Tracing substitutions in a nanobody against a Flavobacterium DUF4907 protein

The starting design was a 118-residue nanobody with no reliably predicted position on its target, the DUF4907 domain-containing protein of Flavobacterium sp. 9R. All structures and binding effects here were computed, not measured.

Target sequence: MIINVLTKNCWQNGQQFLKIKYKNGLPALVFAFFLYACSPKKEYQLETIKVNNGWGYTITLGDKTIIKQTIIPVISKEKSFETEKDALKLGTLVVDKLNHDLSPTITKKDIILLAIKI

Starting nanobody: EVQLVESGGGLVQAGGSLRLSCAASGSISSRFLMRWYRQAPGKQRELVASILRFDITDYVDSVKGRFTISRDNAENTLYLQMNSLKPEDTAVYYCWDLQLSRYSKSYWGQGTQVTVSS

Predicted starting complex, target first:
């Protein structure tokens, strides 16, 4: 039984494929199962972290941390995020910029638009 | 170019419910942050609720427990479920959408009137 499907193996660098040919079968169920079982690897992962006086975040690519942000950027004082939600909001903006090949630079306008407590 | 169209407003008695919808069309890109705002006559426009990517929500204190923001990404539609409505909820309600591309750009809807009679 053979299904001609362009497939990718799941591995740590996010490459996934599977090549299966079926005859007389129900390839839709097999195809749906492989799509469900093989989630695409995300290149950037965001985690919030608890720090002494608040919250921060880390962004990793694979197993390497590429950004660790423990203070609110672009404000004059060194202050951690007051809430996990604020850290998550800004970290999400940074990941989204990275995913679209935009500069991850944060501006004061970004802080205001996201309503980050300062 | 993105267009936002609100619907679902109207006249309702105190204690009642309404569900607002905001349909987005046009050149939709990465929808990062969406909000409902409201403006009562003679007052400044105020934030009501926000939803970020990954369905992270936030509410102004006066509507917590009564209002629920949600979205349907397949339909490009933002919702505001308003329960236990009070006369002070009377306002024009606007949806707002921040999209990330080469330039972060925000869009406003035209507004929908909500009137809560005592």
């Amino acid at each position: 039984m053979i299904i001609n499907v362009l497939t990718k193996n799941c591995w740590q660098n996010g490459q996934q494929f599977l090549k299966i040919k079926y005859k007389n079968g129900l390839p839709a169920l097999v195809f749906a199962f492989f799509l469900y079982a093989c989630s695409p690897k995300k290149e950037y992962q965001l985690e919030t972290i608890k720090v002494n006086n608040g919250w921060g975040y880390t962004i990793t690519l694979g197993d390497k941390t590429i950004i660790k942000q423990t203070i609110i950027p672009v404000i004059s004082k060194e202050k951690s995020f007051e809430t996990e939600k604020d850290a998550l909001k800004l970290g999400t903006l940074v990941v989204d910029k990275l995913n679209h090949d935009l500069s991850p630079t944060i501006t004061k306008k970004d802080i205001i638009l996201l309503a980050i407590k300062i | 170019e993105v267009q936002l169209v609100e619907s679902g407003g109207g006249l309702v008695q105190a204690g009642g419910s309404l569900r607002l919808s905001c349909a987005a069309s046009g050149s939709i890109s990465s929808r990062f942050l969406m909000r409902w705002y409201r403006q009562a006559p003679g007052k400044q426009r105020e934030l009501v609720a926000s939803i970020l990517r990954f369905d992270i929500t936030d509410y102004v204190d006066s509507v917590k427990g009564r209002f629920t923001i949600s979205r349907d990404n397949a339909e490009n539609t933002l919702y505001l479920q308003m329960n236990s409505l009070k006369p002070e909820d009377t306002a024009v309600y606007y949806c707002w959408d921040l999209q990330l591309s080469r330039y972060s750009k925000s869009y406003w809807g035209q507004g929908t009137q909500v009137t809560v009679s005592s």

Numbering runs sequentially along each chain, without an antibody numbering scheme. Substitutions always refer to the binder, and each candidate was compared with the working design, the best found up to that point.

Engineered into the starting design, S30G in CDR1, I56R in CDR2 and L100I in CDR3 were predicted to loosen binding. They added flexibility, a positive charge and a different branching pattern, respectively. Neither version settled into a dependable pose, so contacts could not explain the decline.

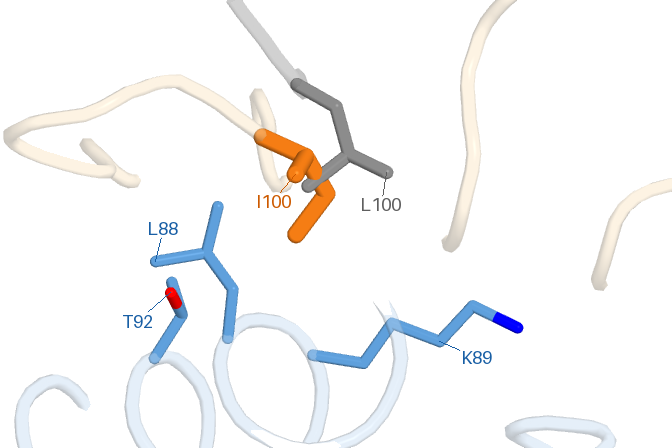
L100I near target Leu88, Lys89 and Thr92, with the old binder overlaid on the new pose; close-ups show old side chains gray, new ones orange and target residues blue. Here and below, any dashes link polar atoms that lie close in one sampled model; only those that persist from model to model count as bonds in the text.

The S30N, L52Y, D58T variant lost predicted affinity. Its CDR2 acquired an aromatic ring and gave up a negative charge, but its placement remained too uncertain to interpret.

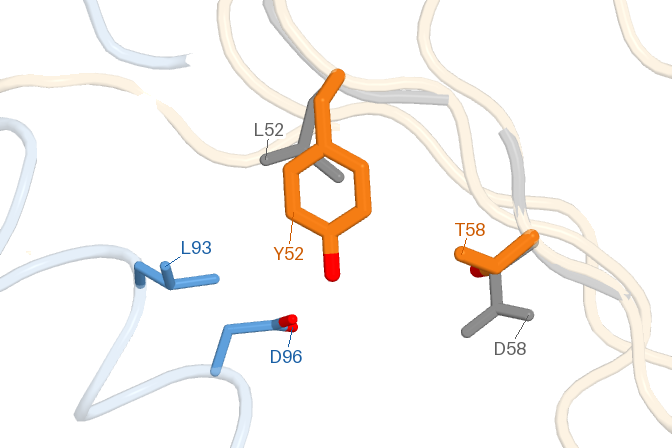
L52Y and D58T near target Leu93 and Asp96, with the old binder overlaid on the new pose.

Benchmarked against the starting design, S101E in CDR3 ranked higher for predicted binding and became the working design. A well-defined pose emerged, although Glu101 only grazed target His100 and Leu102, too little contact to explain the gain.

The binder now lay against the target helix spanning Lys85 to His100. Binder Phe32 covered target Thr92, Leu93 and Asp96, while binder Arg53 formed a salt bridge with Asp96 and binder Asp58 paired with Lys85 and Lys89. Binder Leu33 and Arg35 met a second helical stretch at target Leu113.

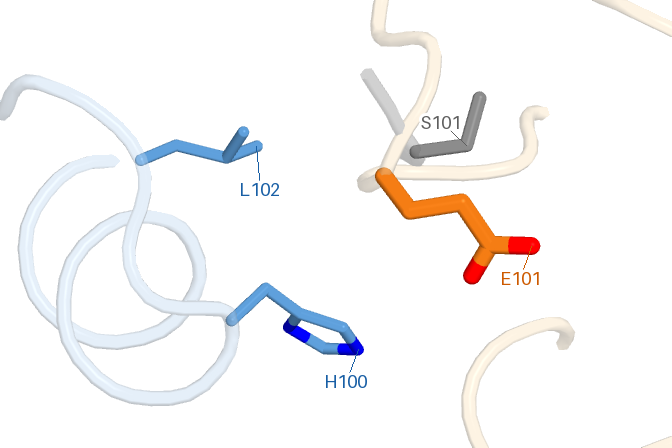
S101E beside target His100 and Leu102.

The model suggested that R35Y with R53W greatly hindered recognition, leaving no reliable pose. Binder Arg35 had hydrogen-bonded to the backbone of target Leu113, and Arg53 had balanced the charge of target Asp96. Neutral aromatics could not form that salt bridge and probably fitted these polar roles poorly.

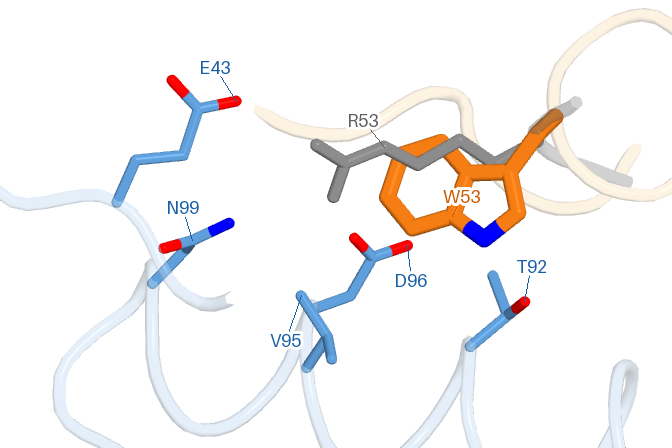
R53W near target Thr92, Val95 and Asp96, with the variant overlaid on the earlier pose.

Once F32Y and L33F were in CDR1, predicted affinity was lower and the pose uncertain. The original residues had rested on the main target helix and on target Leu113, respectively. An extra hydroxyl or a bulkier ring may have disturbed that fit.

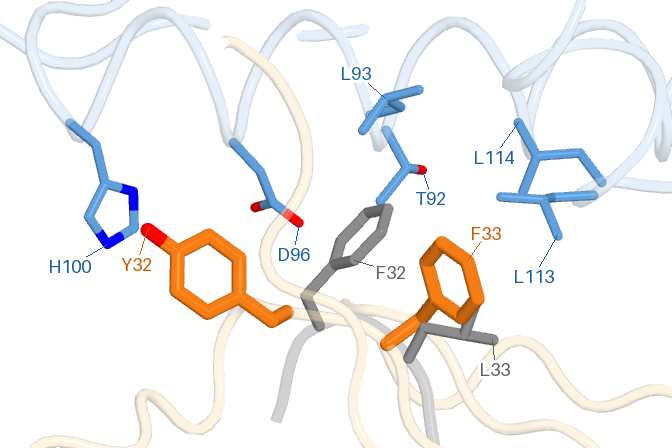
F32Y and L33F with target Thr92, Leu93, Asp96 and Leu113.

Introduced together, L33W and D58P loosened predicted binding sharply, and the binder lost its defined position. Tryptophan may have crowded target Leu113, while proline restricted the CDR2 backbone and removed the acid that had engaged target Lys85 and Lys89.

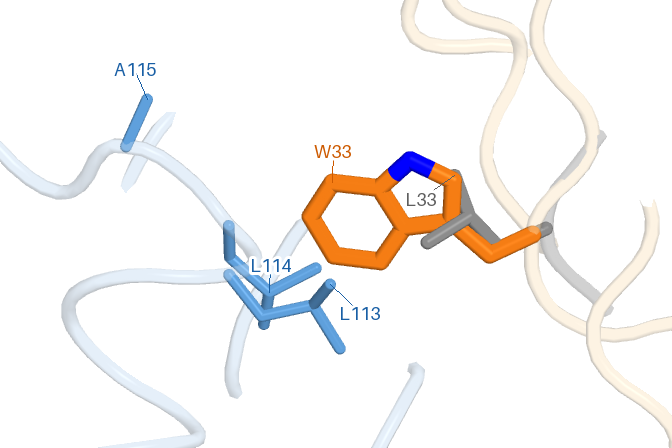
L33W near target Leu113, Leu114 and Ala115, with the variant overlaid on the earlier pose.

The F32H, E101D variant lost modelled affinity and had no trustworthy pose. Histidine offered a more polar ring to target Leu93, and aspartate kept the charge of binder Glu101 with less reach. Either could have been responsible.

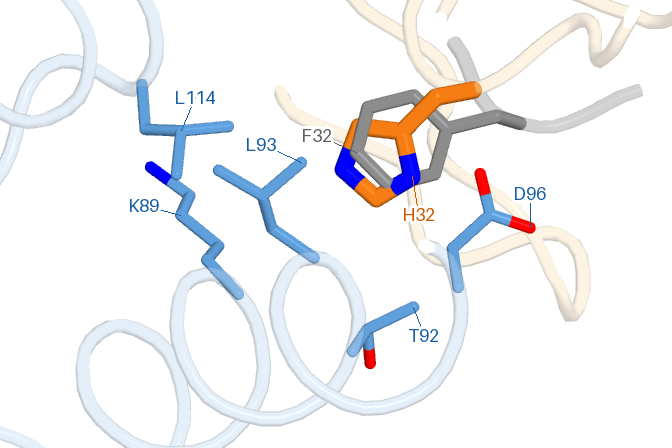
F32H with target Thr92, Leu93 and Asp96.

Set against the working design, R35H with E101Q ranked lower for predicted binding, again without a settled pose. Histidine may have been too short to reach the backbone of target Leu113 as arginine had, while glutamine removed the charge from a position that only brushed the target.

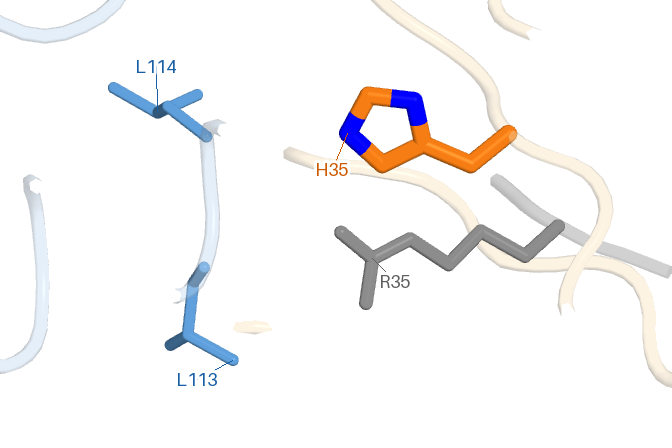
R35H near target Leu113 and Leu114.

The model suggested that F32L with L33I severely hindered recognition and left the placement unresolved. Both side chains stayed hydrophobic, so shape was the likelier problem. Isoleucine branches closer to the backbone and may have fitted target Leu113 poorly, but the two effects could not be separated.

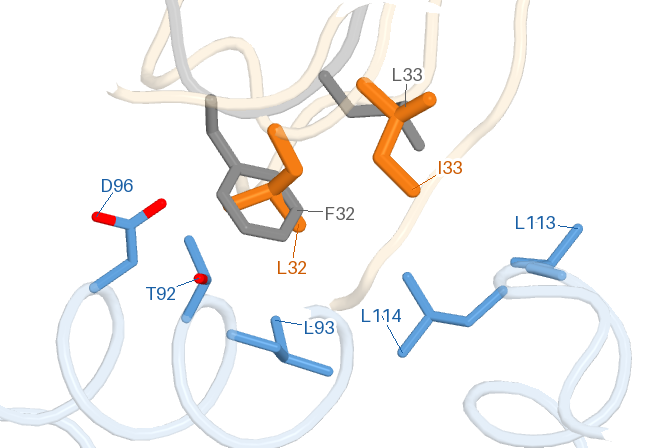
F32L and L33I with target Thr92, Leu93, Asp96 and Leu113.

With L98F, Q99R and S106D in CDR3, affinity was predicted to be higher, and all three were carried forward. Binder Leu98 had only skimmed target Leu113, whereas the larger Phe98 packed against it. This plausibly outweighed the lost contact between binder Ile56 and target Lys85. Positions 99 and 106 made no lasting target contact before or after, though indirect effects remained possible.

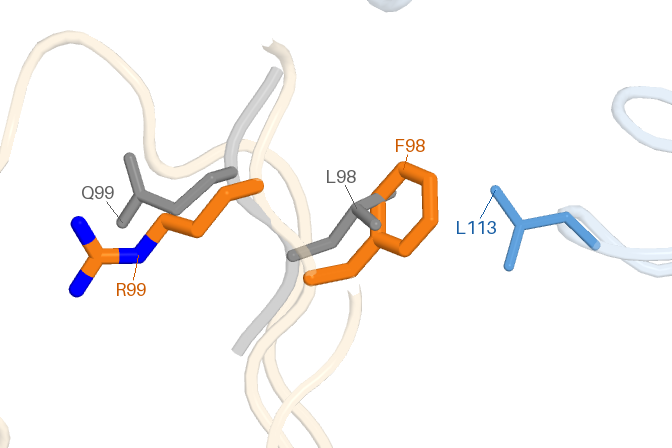
L98F and Q99R with target Leu113.

Built into the working design, R35Y, F54Y and D58A were predicted to weaken binding. The pose shifted: binder Tyr35 hydrogen-bonded to target Lys109 instead of the Leu113 backbone, and Tyr54 met target Ile2 rather than Ile3, Val5 and Thr92. Binder Ala58 lay on target Leu114, with the salt bridges to Lys85 and Lys89 gone. The new contacts apparently did not repay those losses.

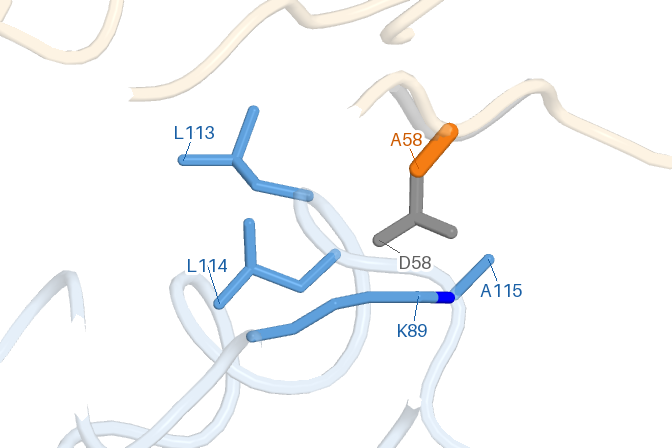
D58A near target Lys89, Leu113 and Leu114, with the old binder overlaid on the new pose.

The R31A, R53K variant gained predicted affinity and became the working design. Binder Lys53 preserved both the packing and the salt bridge with target Asp96, suggesting that either long, basic side chain could serve. Position 31 had no persistent target contact in either form, and binder Trp96 lost its contact with target Leu113, so the contacts left the gain unexplained.

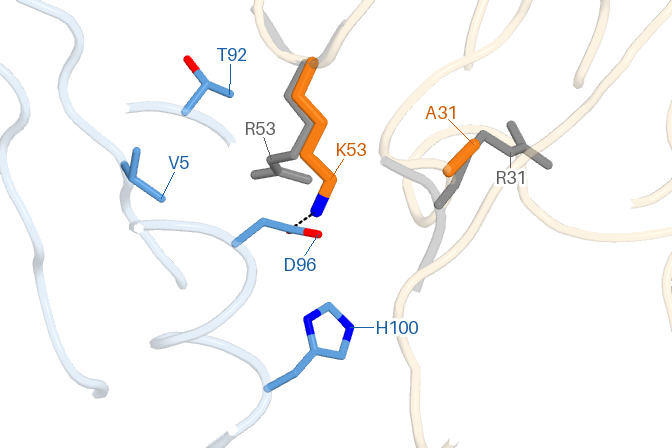
R53K and R31A with target Thr92, Asp96 and His100.

Compared with the working design, F54L with S104A ranked higher for modelled binding, and both were kept. The smaller Leu54 stayed on target Thr92 but released Ile3 and Val5, suggesting that these N-terminal contacts were dispensable. Position 104 remained without a stable contact, while binder Leu100 traded target Leu93 for Leu102, perhaps seating CDR3 more comfortably.

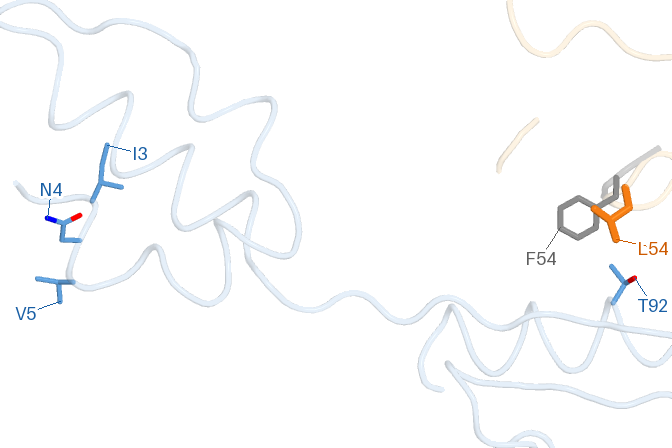
F54L with target Ile3, Val5 and Thr92.

The model suggested that E101K with R102K strongly hindered recognition. Both binder positions lost their light contacts around target Leu102. Packing also disappeared between binder Ile56 and target Lys89, and between binder Lys53 and Leu100 and target Asp96. Reversing the charge at 101 may have unsettled the wider interface, since the main target helix carries several lysines.

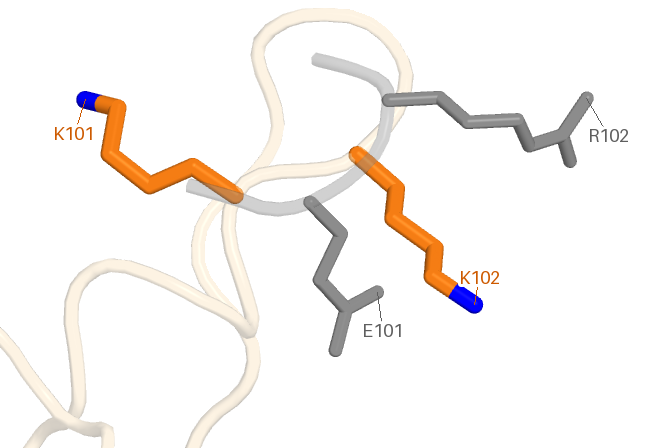
E101K and R102K, with the old binder overlaid on the new pose.

Once D58L and L100H were present, predicted affinity was far lower. Binder Leu58 touched target Lys89 but could form neither salt bridge. The new histidine hydrogen-bonded to target Asp96, yet lost leucine's packing on Asp96 and Lys97, and binder Lys53 also stopped packing on Asp96. An added hydrogen bond seemed poor compensation for lost charge pairing and hydrophobic cover.

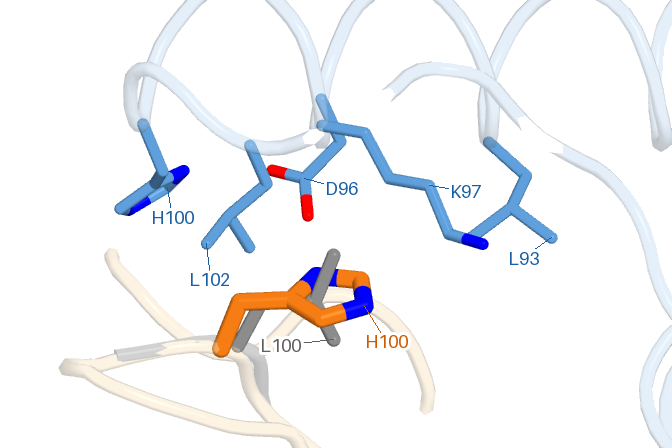
L100H with target Asp96, Lys97, His100 and Leu102.

Engineered in together, L33S, D58E and L100T loosened predicted binding greatly, with no dependable pose remaining. Small polar residues probably could not replace the leucines covering target Leu113 and the Asp96 to Leu102 region. Glutamate kept the charge at binder position 58, but its own effect was obscured.

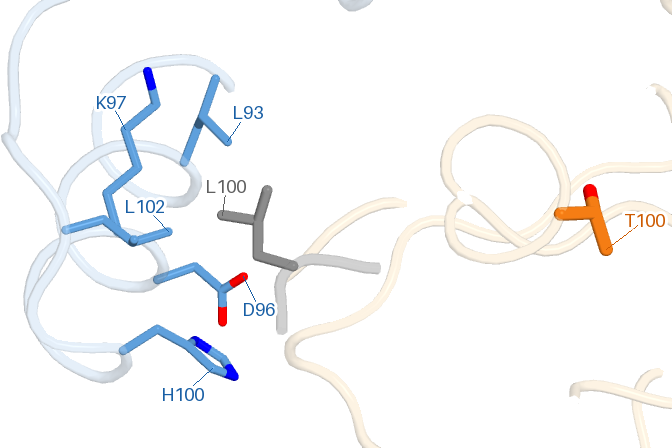
L100T near target Asp96, Lys97, His100 and Leu102, with the variant overlaid on the earlier pose.

The L33W, K53H variant lost much of its predicted affinity, along with its defined placement. Tryptophan again may have been too large beside target Leu113. Histidine, shorter than lysine and mostly uncharged at neutral pH, was an unlikely salt-bridge partner for target Asp96.

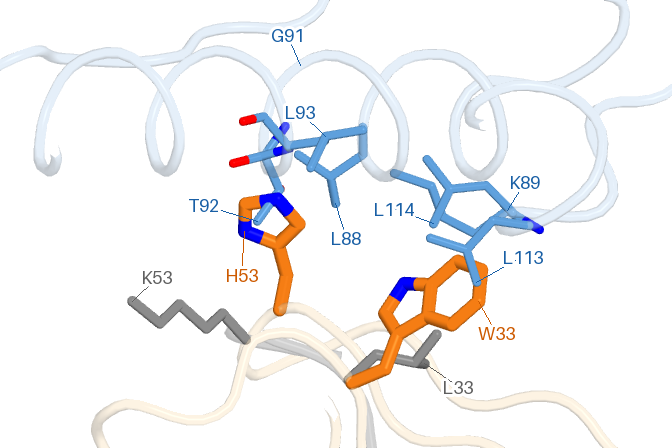
K53H and L33W near target Thr92, Leu93 and Leu113, with the variant overlaid on the earlier pose.

Benchmarked against the working design, T57S with F98G ranked far lower for predicted binding. Binder Ser57 kept the backbone hydrogen bond to target Lys85, making Gly98, with no side chain to cover target Leu113, the likelier cause. Binder Glu101 gained a salt bridge with target Lys109, but binder Ile56 lost its packing on Lys85, as did Leu100 on Asp96 and Lys97.

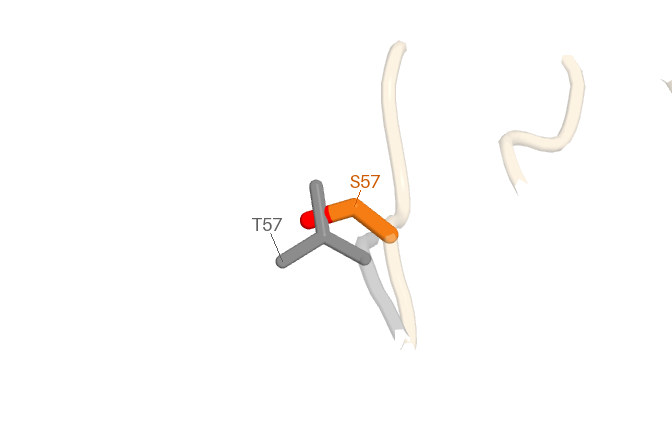
Close-up of T57S.

The model suggested that F32L with T57I enhanced recognition, and both were adopted. Binder Leu32 kept target Leu93 and Asp96 while releasing Thr92 and Leu114, and binder Leu52 gained contact with Thr92. Ile57 retained the bond to target Lys85, which ran through the binder's backbone. Leucine was thus acceptable at 32, pointing toward L33I as the earlier difficulty, although the surrounding sequence had since changed.

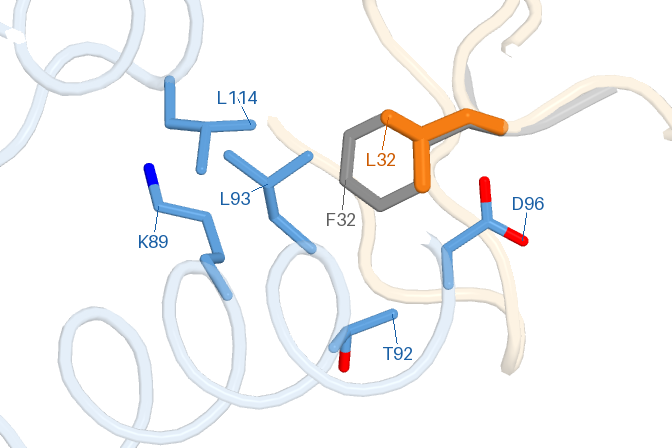
F32L with target Thr92, Leu93, Asp96 and Leu114.

This candidate was the best overall, with a confidently modelled interface and far better predicted binding than the start. It carried R31A, F32L, R53K, F54L, T57I, L98F, Q99R, S101E, S104A and S106D.

Final nanobody: EVQLVESGGGLVQAGGSLRLSCAASGSISSALLMRWYRQAPGKQRELVASILKLDIIDYVDSVKGRFTISRDNAENTLYLQMNSLKPEDTAVYYCWDFRLERYAKDYWGQGTQVTVSS

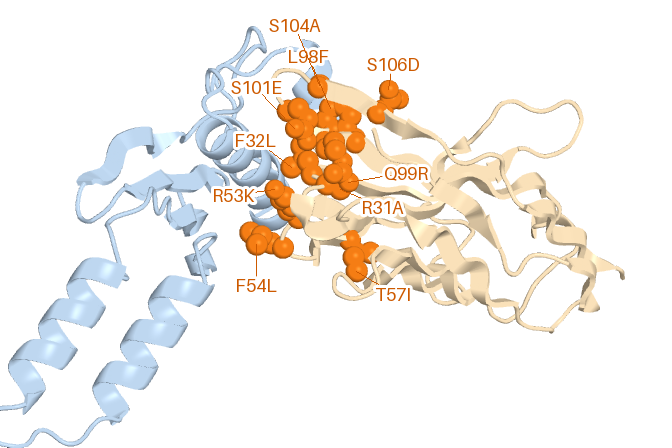
The final complex, with the target pale blue, the binder pale orange and side chains that differ from the start as orange spheres.

The predictions favored a binder that matched the charges along the main target helix: aspartate at binder position 58 for target Lys85 and Lys89, and lysine or arginine at 53 for target Asp96. Hydrophobic binder residues covered the surface around them, with Leu32 on Leu93 and Asp96, Leu52 on Lys89, Thr92 and Leu114, Ile56 on Lys85, Leu88 and Lys89, and Leu100 on Asp96, Lys97, His100 and Leu102. Target Leu113 was best served by binder Leu33 and Phe98, with Arg35 bonding to its backbone. The binder's backbone at 57 and 100 added hydrogen bonds to target Lys85 and His100, and glutamate was preferred at 101 despite its scant contact.

The predictions disfavored replacing binder Leu33, Arg35, Asp58 or Leu100, removing the positive charge at 53, stripping the side chain from 98, or altering Glu101. Only S101E was tested alone, so the remaining preferences were inferences from combined substitutions.